Target, the large subunit of ribonucleoside-diphosphate reductase (possibly a single domain of it): MEEVHIDKITSRIKKLCYGLNMDFVDPVSITLKVISGIYSGVTTVELDNLAAETAATMTTDHPDYAVLAARLAISNLHKETKKQFSVM
Starting binder, an 82-residue minibinder: SPKDKKAKRLPKQILQLLDQIEKPIEEDPANPILLDILEFLKSVVEEQIKKGNAYVKKFKEILKMIKKLLAIVKAAIEAANQ

The predicted pose of the binder on its target:
């Protein structure tokens, strides 16, 4: 299993925030909820997917979180596709 | 303002997380994941103190808690390496 790197989760979220209103979108808040999810028995073991799900739940706080969730989900799919292409 | 709301919410969010990891620290203090989490929380709190908002006093209290927990975890990791 991959080692947990909390700072990489936050920096990856920050990279996907281009063009969003950073007054309302908070990468640190997403990361805190991800960490809390690890210890509350959430069944999703992949932290990247947990981050996308967490951002999606925050859409009610601000609609830019829905955009961020989509960007995270697409980034996760590209990461998975890149692995499969390399293995071919 | 949105920035004031972020600074207001952060202390509670961090305290709740510290409460959640209390049991894991008791059970497995040498776990490198706990060190990684505590160092992240420390960096977040230090940044808030540096910005100097109305909640600096609360963040300083939280930093003291984080430093105590870091000392426990670091000592456990060092002992495990002996």
């Amino acid at each position: 299993m991959e080692e947990v790197h909390i700072d990489k989760i936050t920096s990856r979220i920050k990279k996907l925030c281009y063009g969003l209103n950073m007054d309302f979108v908070d990468p640190v808040s997403i990361t805190l909820k991800v960490i809390s999810g690890i210890y509350s028995g959430v069944t999703t073991v992949e932290l990247d997917n947990l981050a996308a799900e967490t951002a999606a739940t925050m859409t009610t706080d601000h609609p830019d979180y829905a955009v961020l969730a989509a960007r995270l989900a697409i980034s996760n799919l590209h990461k998975e596709t890149k692995k499969q292409f390399s293995v071919m | 303002s949105p920035k004031d709301k972020k600074a207001k919410r952060l202390p509670k969010q961090i305290l709740q997380l510290l409460d959640q990891i209390e049991k894991p620290i008791e059970e497995d203090p040498a776990n490198p994941i706990l060190l990684d989490i505590l160092e992240f929380l420390k960096s977040v709190v230090e940044e808030q103190i540096k910005k100097g908002n109305a909640y600096v006093k609360k963040f300083k209290e939280i930093l003291k808690m984080i430093k105590k927990l870091l000392a426990i975890v670091k000592a456990a990791i060092e002992a495990a390496n002996q």

The target enzyme helps make the building blocks of DNA. Everything below, structures and outcomes alike, is computed; nothing has been tested at the bench.

The binder lays two helices against the target. Its helix 1 runs along one side of the site: P2 and K6 sit by the target loop M22 to D26, Q13 hydrogen-bonds to target S29 and packs on L32, L17 and Q20 meet I35 and S36, and I21 and P24 rest on Y39. Its helix 2 supplies I33 against target V4, L34 against Y39, D36 and I37 around I6, F40 among I6, T31 and I35, and V44 against V28. The site is therefore a greasy strip, centered on I6, L32, I35 and Y39, with polar groups along its edges and acidic residues such as D7 and D26 nearby. Each variant below changes the working design, which is replaced only when a variant is predicted to be better.

What does I33L do, swapping one greasy side chain for another of the same size but different branching, near the start of the binder's helix 2?

Result: the predicted effect is positive, and I33L joins the working design. Both the old isoleucine and the new leucine pack on target V4, so the direct contact hardly explains the gain. Elsewhere, binder Q20 picks up a hydrogen bond to the backbone of target S36, which may contribute.

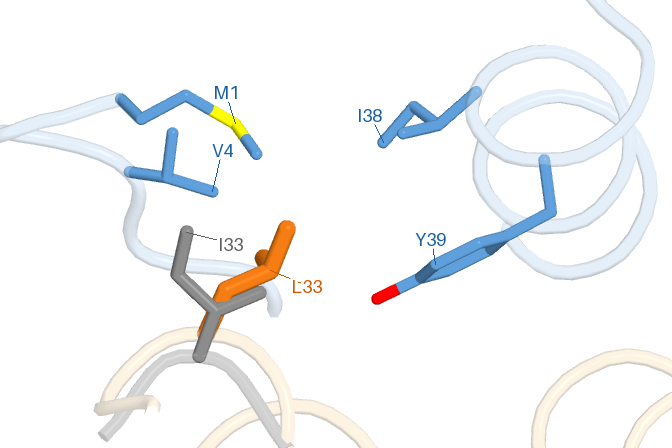
I33L in close-up, with the old side chain in gray, the new one in orange and target residues M1, V4, I38 and Y39 in blue. These views use one predicted model apiece and draw its polar contacts as dashes; a bond that most other predictions lack is treated as absent in the text.

What does D36P do, putting a proline in the middle of helix 2?

Result: predicted binding is reduced, so the working design stays as it is. The aspartate packs on target H5 and I6 and hydrogen-bonds to the backbone of I6, although it also sits close to D7, which carries the same negative charge. With proline, the model settles on no reliable placement, so new contacts cannot be read. A likely factor is that proline's side chain cannot form the aspartate's hydrogen bond.

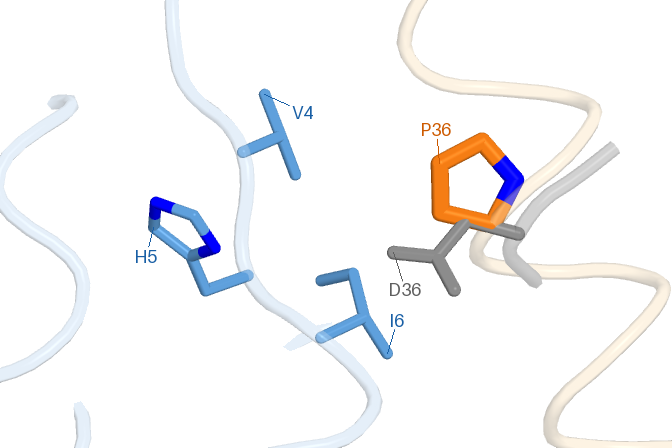
D36P in close-up, beside target residues V4, H5 and I6.

Does the branching of a greasy side chain matter at position 10 of helix 1? The mutation is L10I.

Result: predicted binding is unchanged, and the leucine is kept. It only grazes target V28 and L32, while the isoleucine grazes D26 instead. Binder L34 also gains packing on Y39, without a visible benefit. Two nonpolar side chains of equal size probably serve about equally well in so loose a contact.

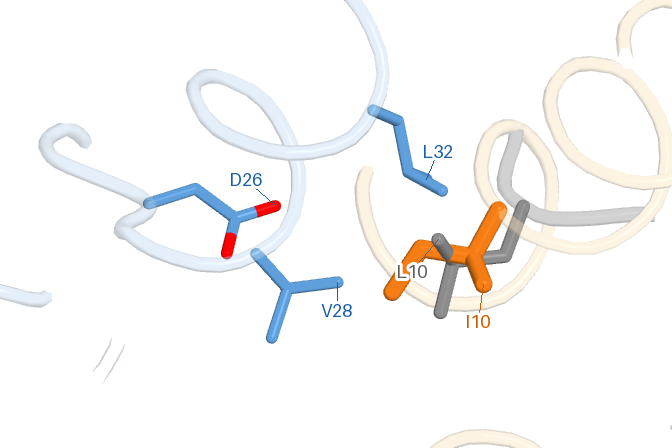
L10I in close-up, with target residues D26, V28 and L32.

Back at position 36, what does D36F do, trading a small charged side chain for a large aromatic one?

Result: the predicted effect is strongly negative, and the aspartate stays. Its packing on target H5 and I6 and its hydrogen bond to the I6 backbone have no dependable replacement, because the phenylalanine variant has no trustworthy predicted pose. Phenylalanine's side chain cannot hydrogen-bond as aspartate's does, which probably counts against it here.

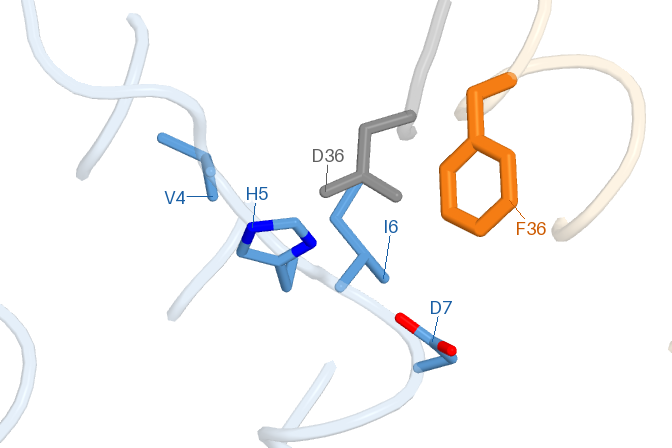
D36F in close-up, with target residues V4, H5, I6 and D7.

What does I37W do, placing the bulkiest natural side chain one position further along helix 2?

Result: predicted binding is greatly reduced, and I37 remains. The isoleucine packs on three target residues, I6, I35 and Y39. For the tryptophan, the prediction is too uncertain to show what it touches. Sheer size is a plausible reason: a spot already filled by isoleucine may not have room for tryptophan.

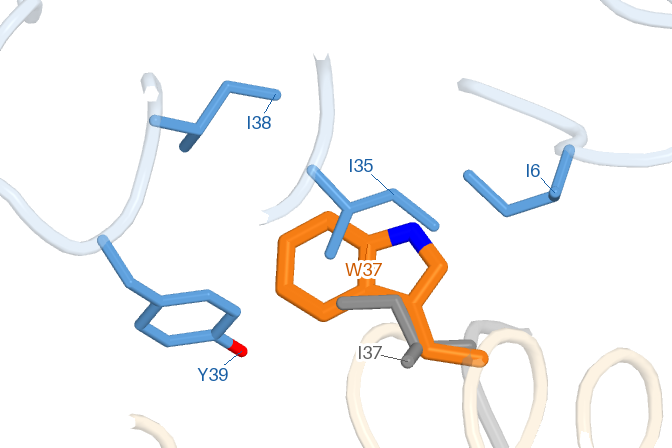
I37W in close-up, with target residues I6, I35, I38 and Y39.

Position 33 now holds leucine. What does L33V do, shortening it to valine?

Result: predicted binding is reduced, and L33 stays. The leucine packs on target V4, but the valine variant gives no pose firm enough to read contacts from. Valine is smaller and has less greasy surface to offer V4, which may be why it falls behind.

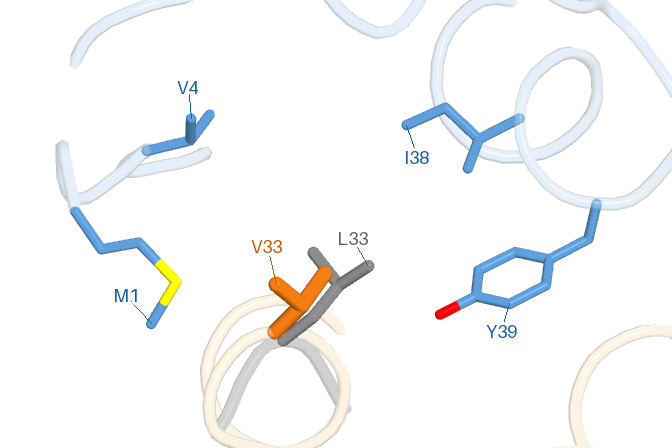
L33V in close-up, with target residues M1, V4, I38 and Y39.

What does D36N do, removing the charge at position 36 while keeping a polar side chain of similar size?

Result: predicted binding is unchanged, and the aspartate is retained. The asparagine still hydrogen-bonds to the backbone of target I6 and still packs on I6. It gives up the contact with H5, along with the awkward closeness of like charges at D7. The shared hydrogen bond suggests that polarity matters more here than negative charge.

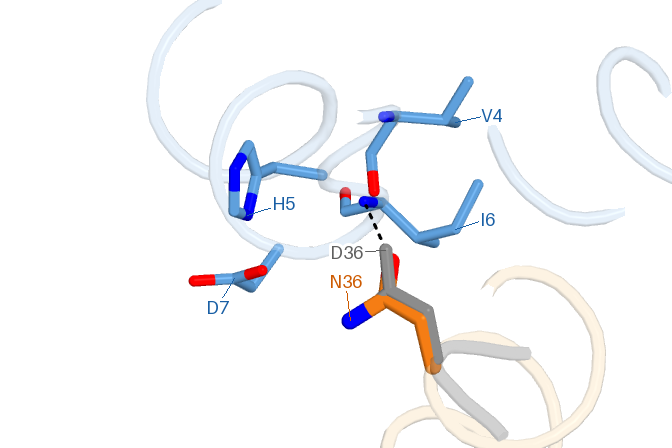
D36N in close-up, with target residues V4, H5, I6 and D7.

What does L10T do, putting a smaller, more polar side chain at position 10 of helix 1?

Result: the predicted effect is strongly negative, and L10 is kept. The leucine makes only light contact with target V28 and L32, so the size of the drop is surprising. The threonine variant has no confident placement to explain it. Losing greasy surface next to two nonpolar residues is a reasonable guess, but no more than that.

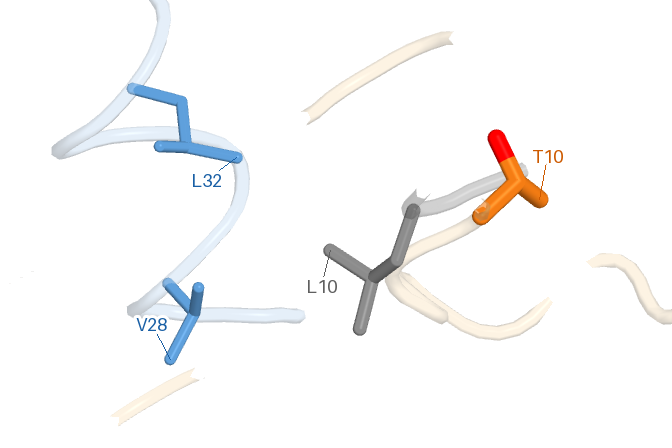
L10T in close-up, the variant laid onto the earlier design's pose, with target residues V28 and L32.

What does F40Y do, adding one hydroxyl group to an aromatic ring on helix 2?

Result: predicted binding is improved, and F40Y is carried forward. The phenylalanine packs on target I6, T31 and I35. The tyrosine keeps all three, adds packing on D7 and T10, and forms a hydrogen bond to T10. Binder K6 also gains hydrogen bonds to the backbone of D23 and V25 and packing on F24, while D36 no longer sits close to D7. The likeliest direct reason is that the hydroxyl adds a polar contact while the ring keeps its greasy ones.

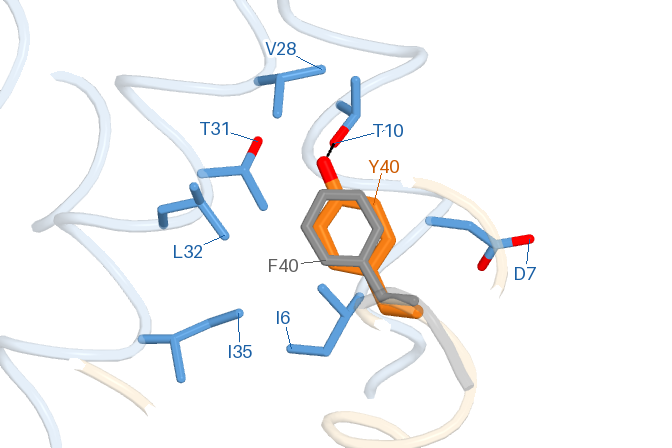
F40Y in close-up, with target residues I6, D7, T10, V28, T31, L32 and I35.

What does Q20S do, replacing a long polar side chain on helix 1 with a short one?

Result: the predicted effect is negative, and Q20 stays. The glutamine hydrogen-bonds to both the side chain and the backbone of target S36 and packs on it as well. The serine holds no lasting contact with the target, and binder K6 loses its hydrogen bond to the D23 backbone. Serine is polar too, so the problem is probably its short reach.

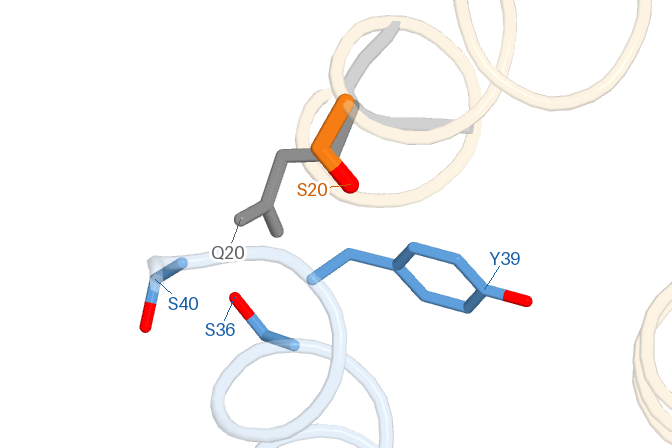
Q20S in close-up, with target residues S36, Y39 and S40.

Position 37 comes up again. What does I37T do, making the side chain smaller and partly polar?

Result: predicted binding is greatly improved, and I37T enters the working design. The isoleucine packs on target I6, I35 and Y39; the threonine gives up the first two, keeps Y39 and adds a hydrogen bond to it. There are changes further away too. Binder R9 now packs on target M58 and forms a salt bridge with D61, and L10 packs on S29. In exchange, K6 loses its packing on F24 and its hydrogen bond to the D23 backbone, and D36 loses H5. The new bond to Y39 may help, but the contacts cannot show how much of the gain comes from it and how much from the changes at R9 and L10.

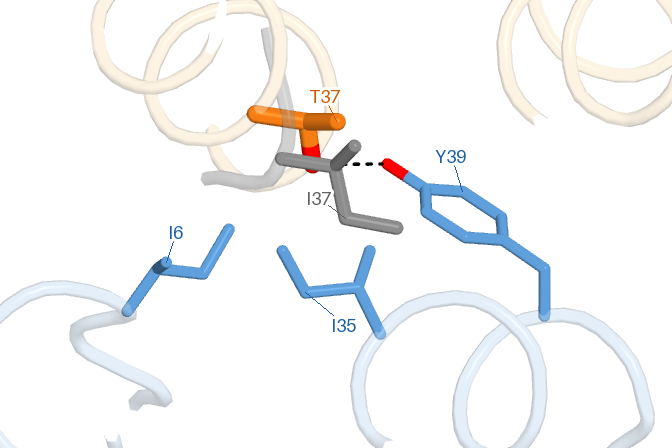
I37T in close-up, with target residues I6, I35 and Y39.

R9 on helix 1 now touches the target. What does R9K do, keeping the positive charge on a different side chain?

Result: the predicted effect is strongly negative, and the arginine stays. The lysine keeps the salt bridge with target D61 but loses the packing on M58. Binder L10 also lets go of S29, while K6 regains F24 and Y40 regains T10 as packing partners. Charge alone is apparently not enough; arginine's larger end group may matter for covering M58.

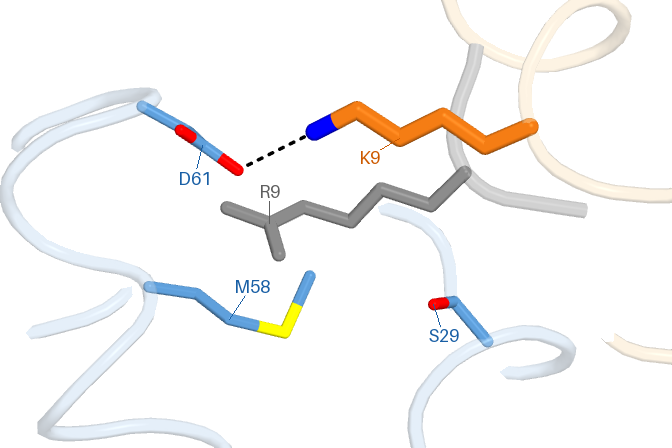
R9K in close-up, with target residues S29, M58 and D61.

What does V44K do, putting a long charged side chain near the far end of the helix 2 contact?

Result: predicted binding is greatly reduced, and V44 is kept. The valine packs on target V28, whereas the lysine has no stable partner on the target. The harm extends beyond that spot: binder R9 loses both M58 and D61, and L10 loses S29. A charged side chain is a poor match for nonpolar V28, which is probably part of the cause.

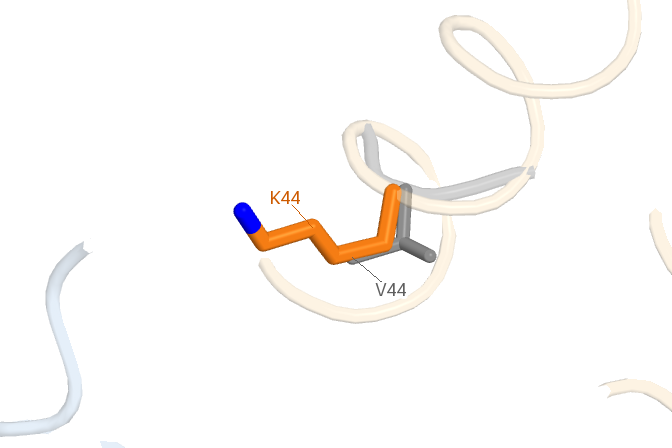
V44K in close-up, the old binder laid onto the new pose, with no target residue near enough to be drawn.

What does L10R do, bringing a positive charge to position 10, not far from target D26?

Result: the predicted effect is strongly negative, and the leucine remains. The arginine does form a salt bridge with D26 and packs on V28, but the leucine's packing on S29 is gone, and neighboring R9 loses M58. The new salt bridge evidently does not make up for the rest, perhaps because a large charged group disturbs a place that suits a modest greasy one.

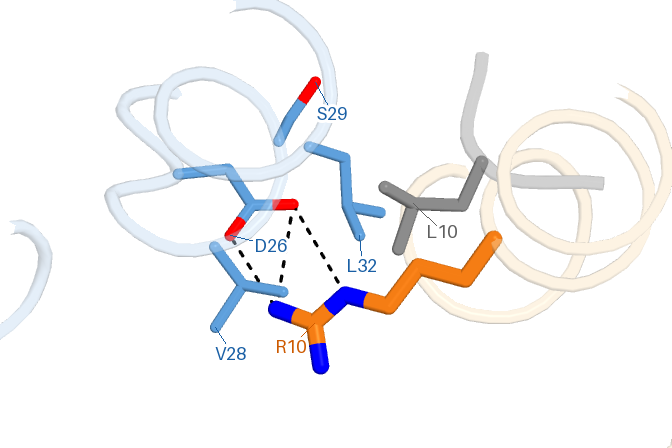
L10R in close-up, with target residues D26, V28, S29 and L32.

What does R9L do, removing the charge at position 9 but leaving a greasy side chain?

Result: predicted binding is greatly reduced, and R9 is retained. The arginine both packs on target M58 and pairs with D61. Leucine could in principle suit M58, but it has no charge to offer D61, a likely reason for the drop. The model finds no convincing pose, so its actual contacts remain unknown.

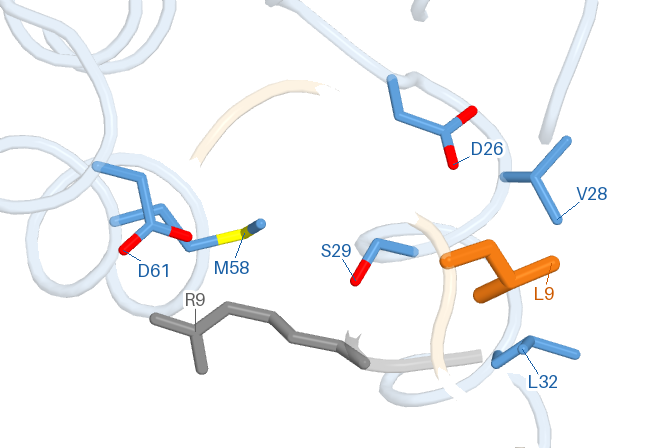
R9L in close-up, the variant laid onto the earlier design's pose, with target residues D26, V28, S29, L32, M58 and D61.

What does R9E do, reversing the charge at the same position?

Result: the predicted effect is strongly negative, and the working design keeps its arginine. The glutamate holds no steady contact with the target, so both M58 and D61 are lost. Binder L10 also drops S29, Y40 loses its hydrogen bond to T10, and D36 again lies close to the like-charged D7. Glutamate and D61 are both negative, so repulsion is the natural inference.

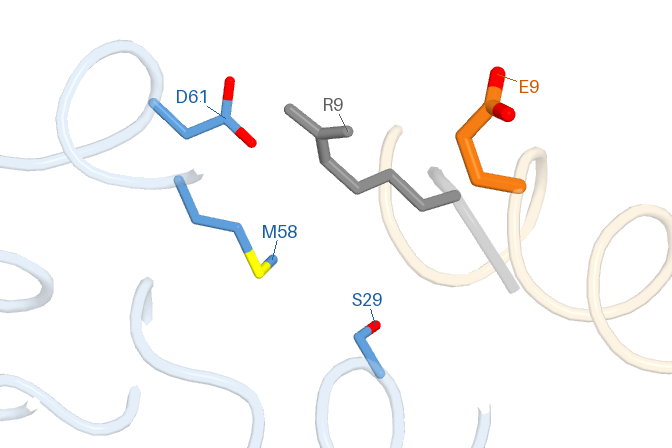
R9E in close-up, with target residues S29, M58 and D61.

The best design overall carries I33L + I37T + F40Y, and its predicted binding is greatly improved over the starting binder: SPKDKKAKRLPKQILQLLDQIEKPIEEDPANPLLLDTLEYLKSVVEEQIKKGNAYVKKFKEILKMIKKLLAIVKAAIEAANQ

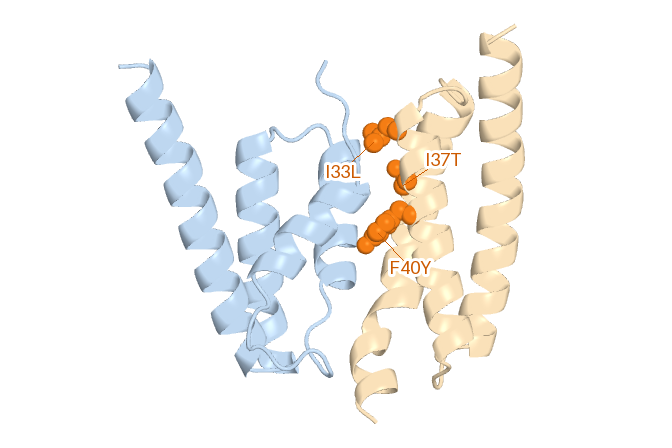
The whole final complex, with the target in pale blue, the binder in pale orange and the side chains that differ from the start as orange spheres.

What does this target want from a binder? The predictions favor two helices that cover the greasy strip and place polar groups precisely at its edges. On helix 2, position 33 favors leucine over isoleucine or valine beside V4, though the contacts explain this only in part. Position 36 needs a polar side chain that can hydrogen-bond to the I6 backbone; aspartate and asparagine do equally well, while proline and phenylalanine do not. Position 37 favors threonine beside Y39 and disfavors tryptophan. Position 40 favors tyrosine, which joins greasy packing to a hydrogen bond with T10. Position 44 should stay nonpolar against V28, as far as its one mutation, to lysine, can show.

On helix 1, position 9 favors arginine, which combines packing on M58 with a salt bridge to D61; lysine, leucine and glutamate all fall far short once that contact exists. Position 10 accepts leucine or isoleucine but neither threonine nor arginine. Position 20 favors glutamine, long enough to reach S36. P2, K6, Q13, L17, I21, P24 and L34 also touch the target in the final model, but none was mutated, so their importance is untested even by prediction.

The things to avoid are oversized side chains at 36 and 37, charge facing nonpolar V28, and negative charge near D61. A new salt bridge is also no guarantee of a better prediction, as L10R shows. Finally, several mutations shift contacts far from where they are made, so the whole interface deserves a fresh look after each change.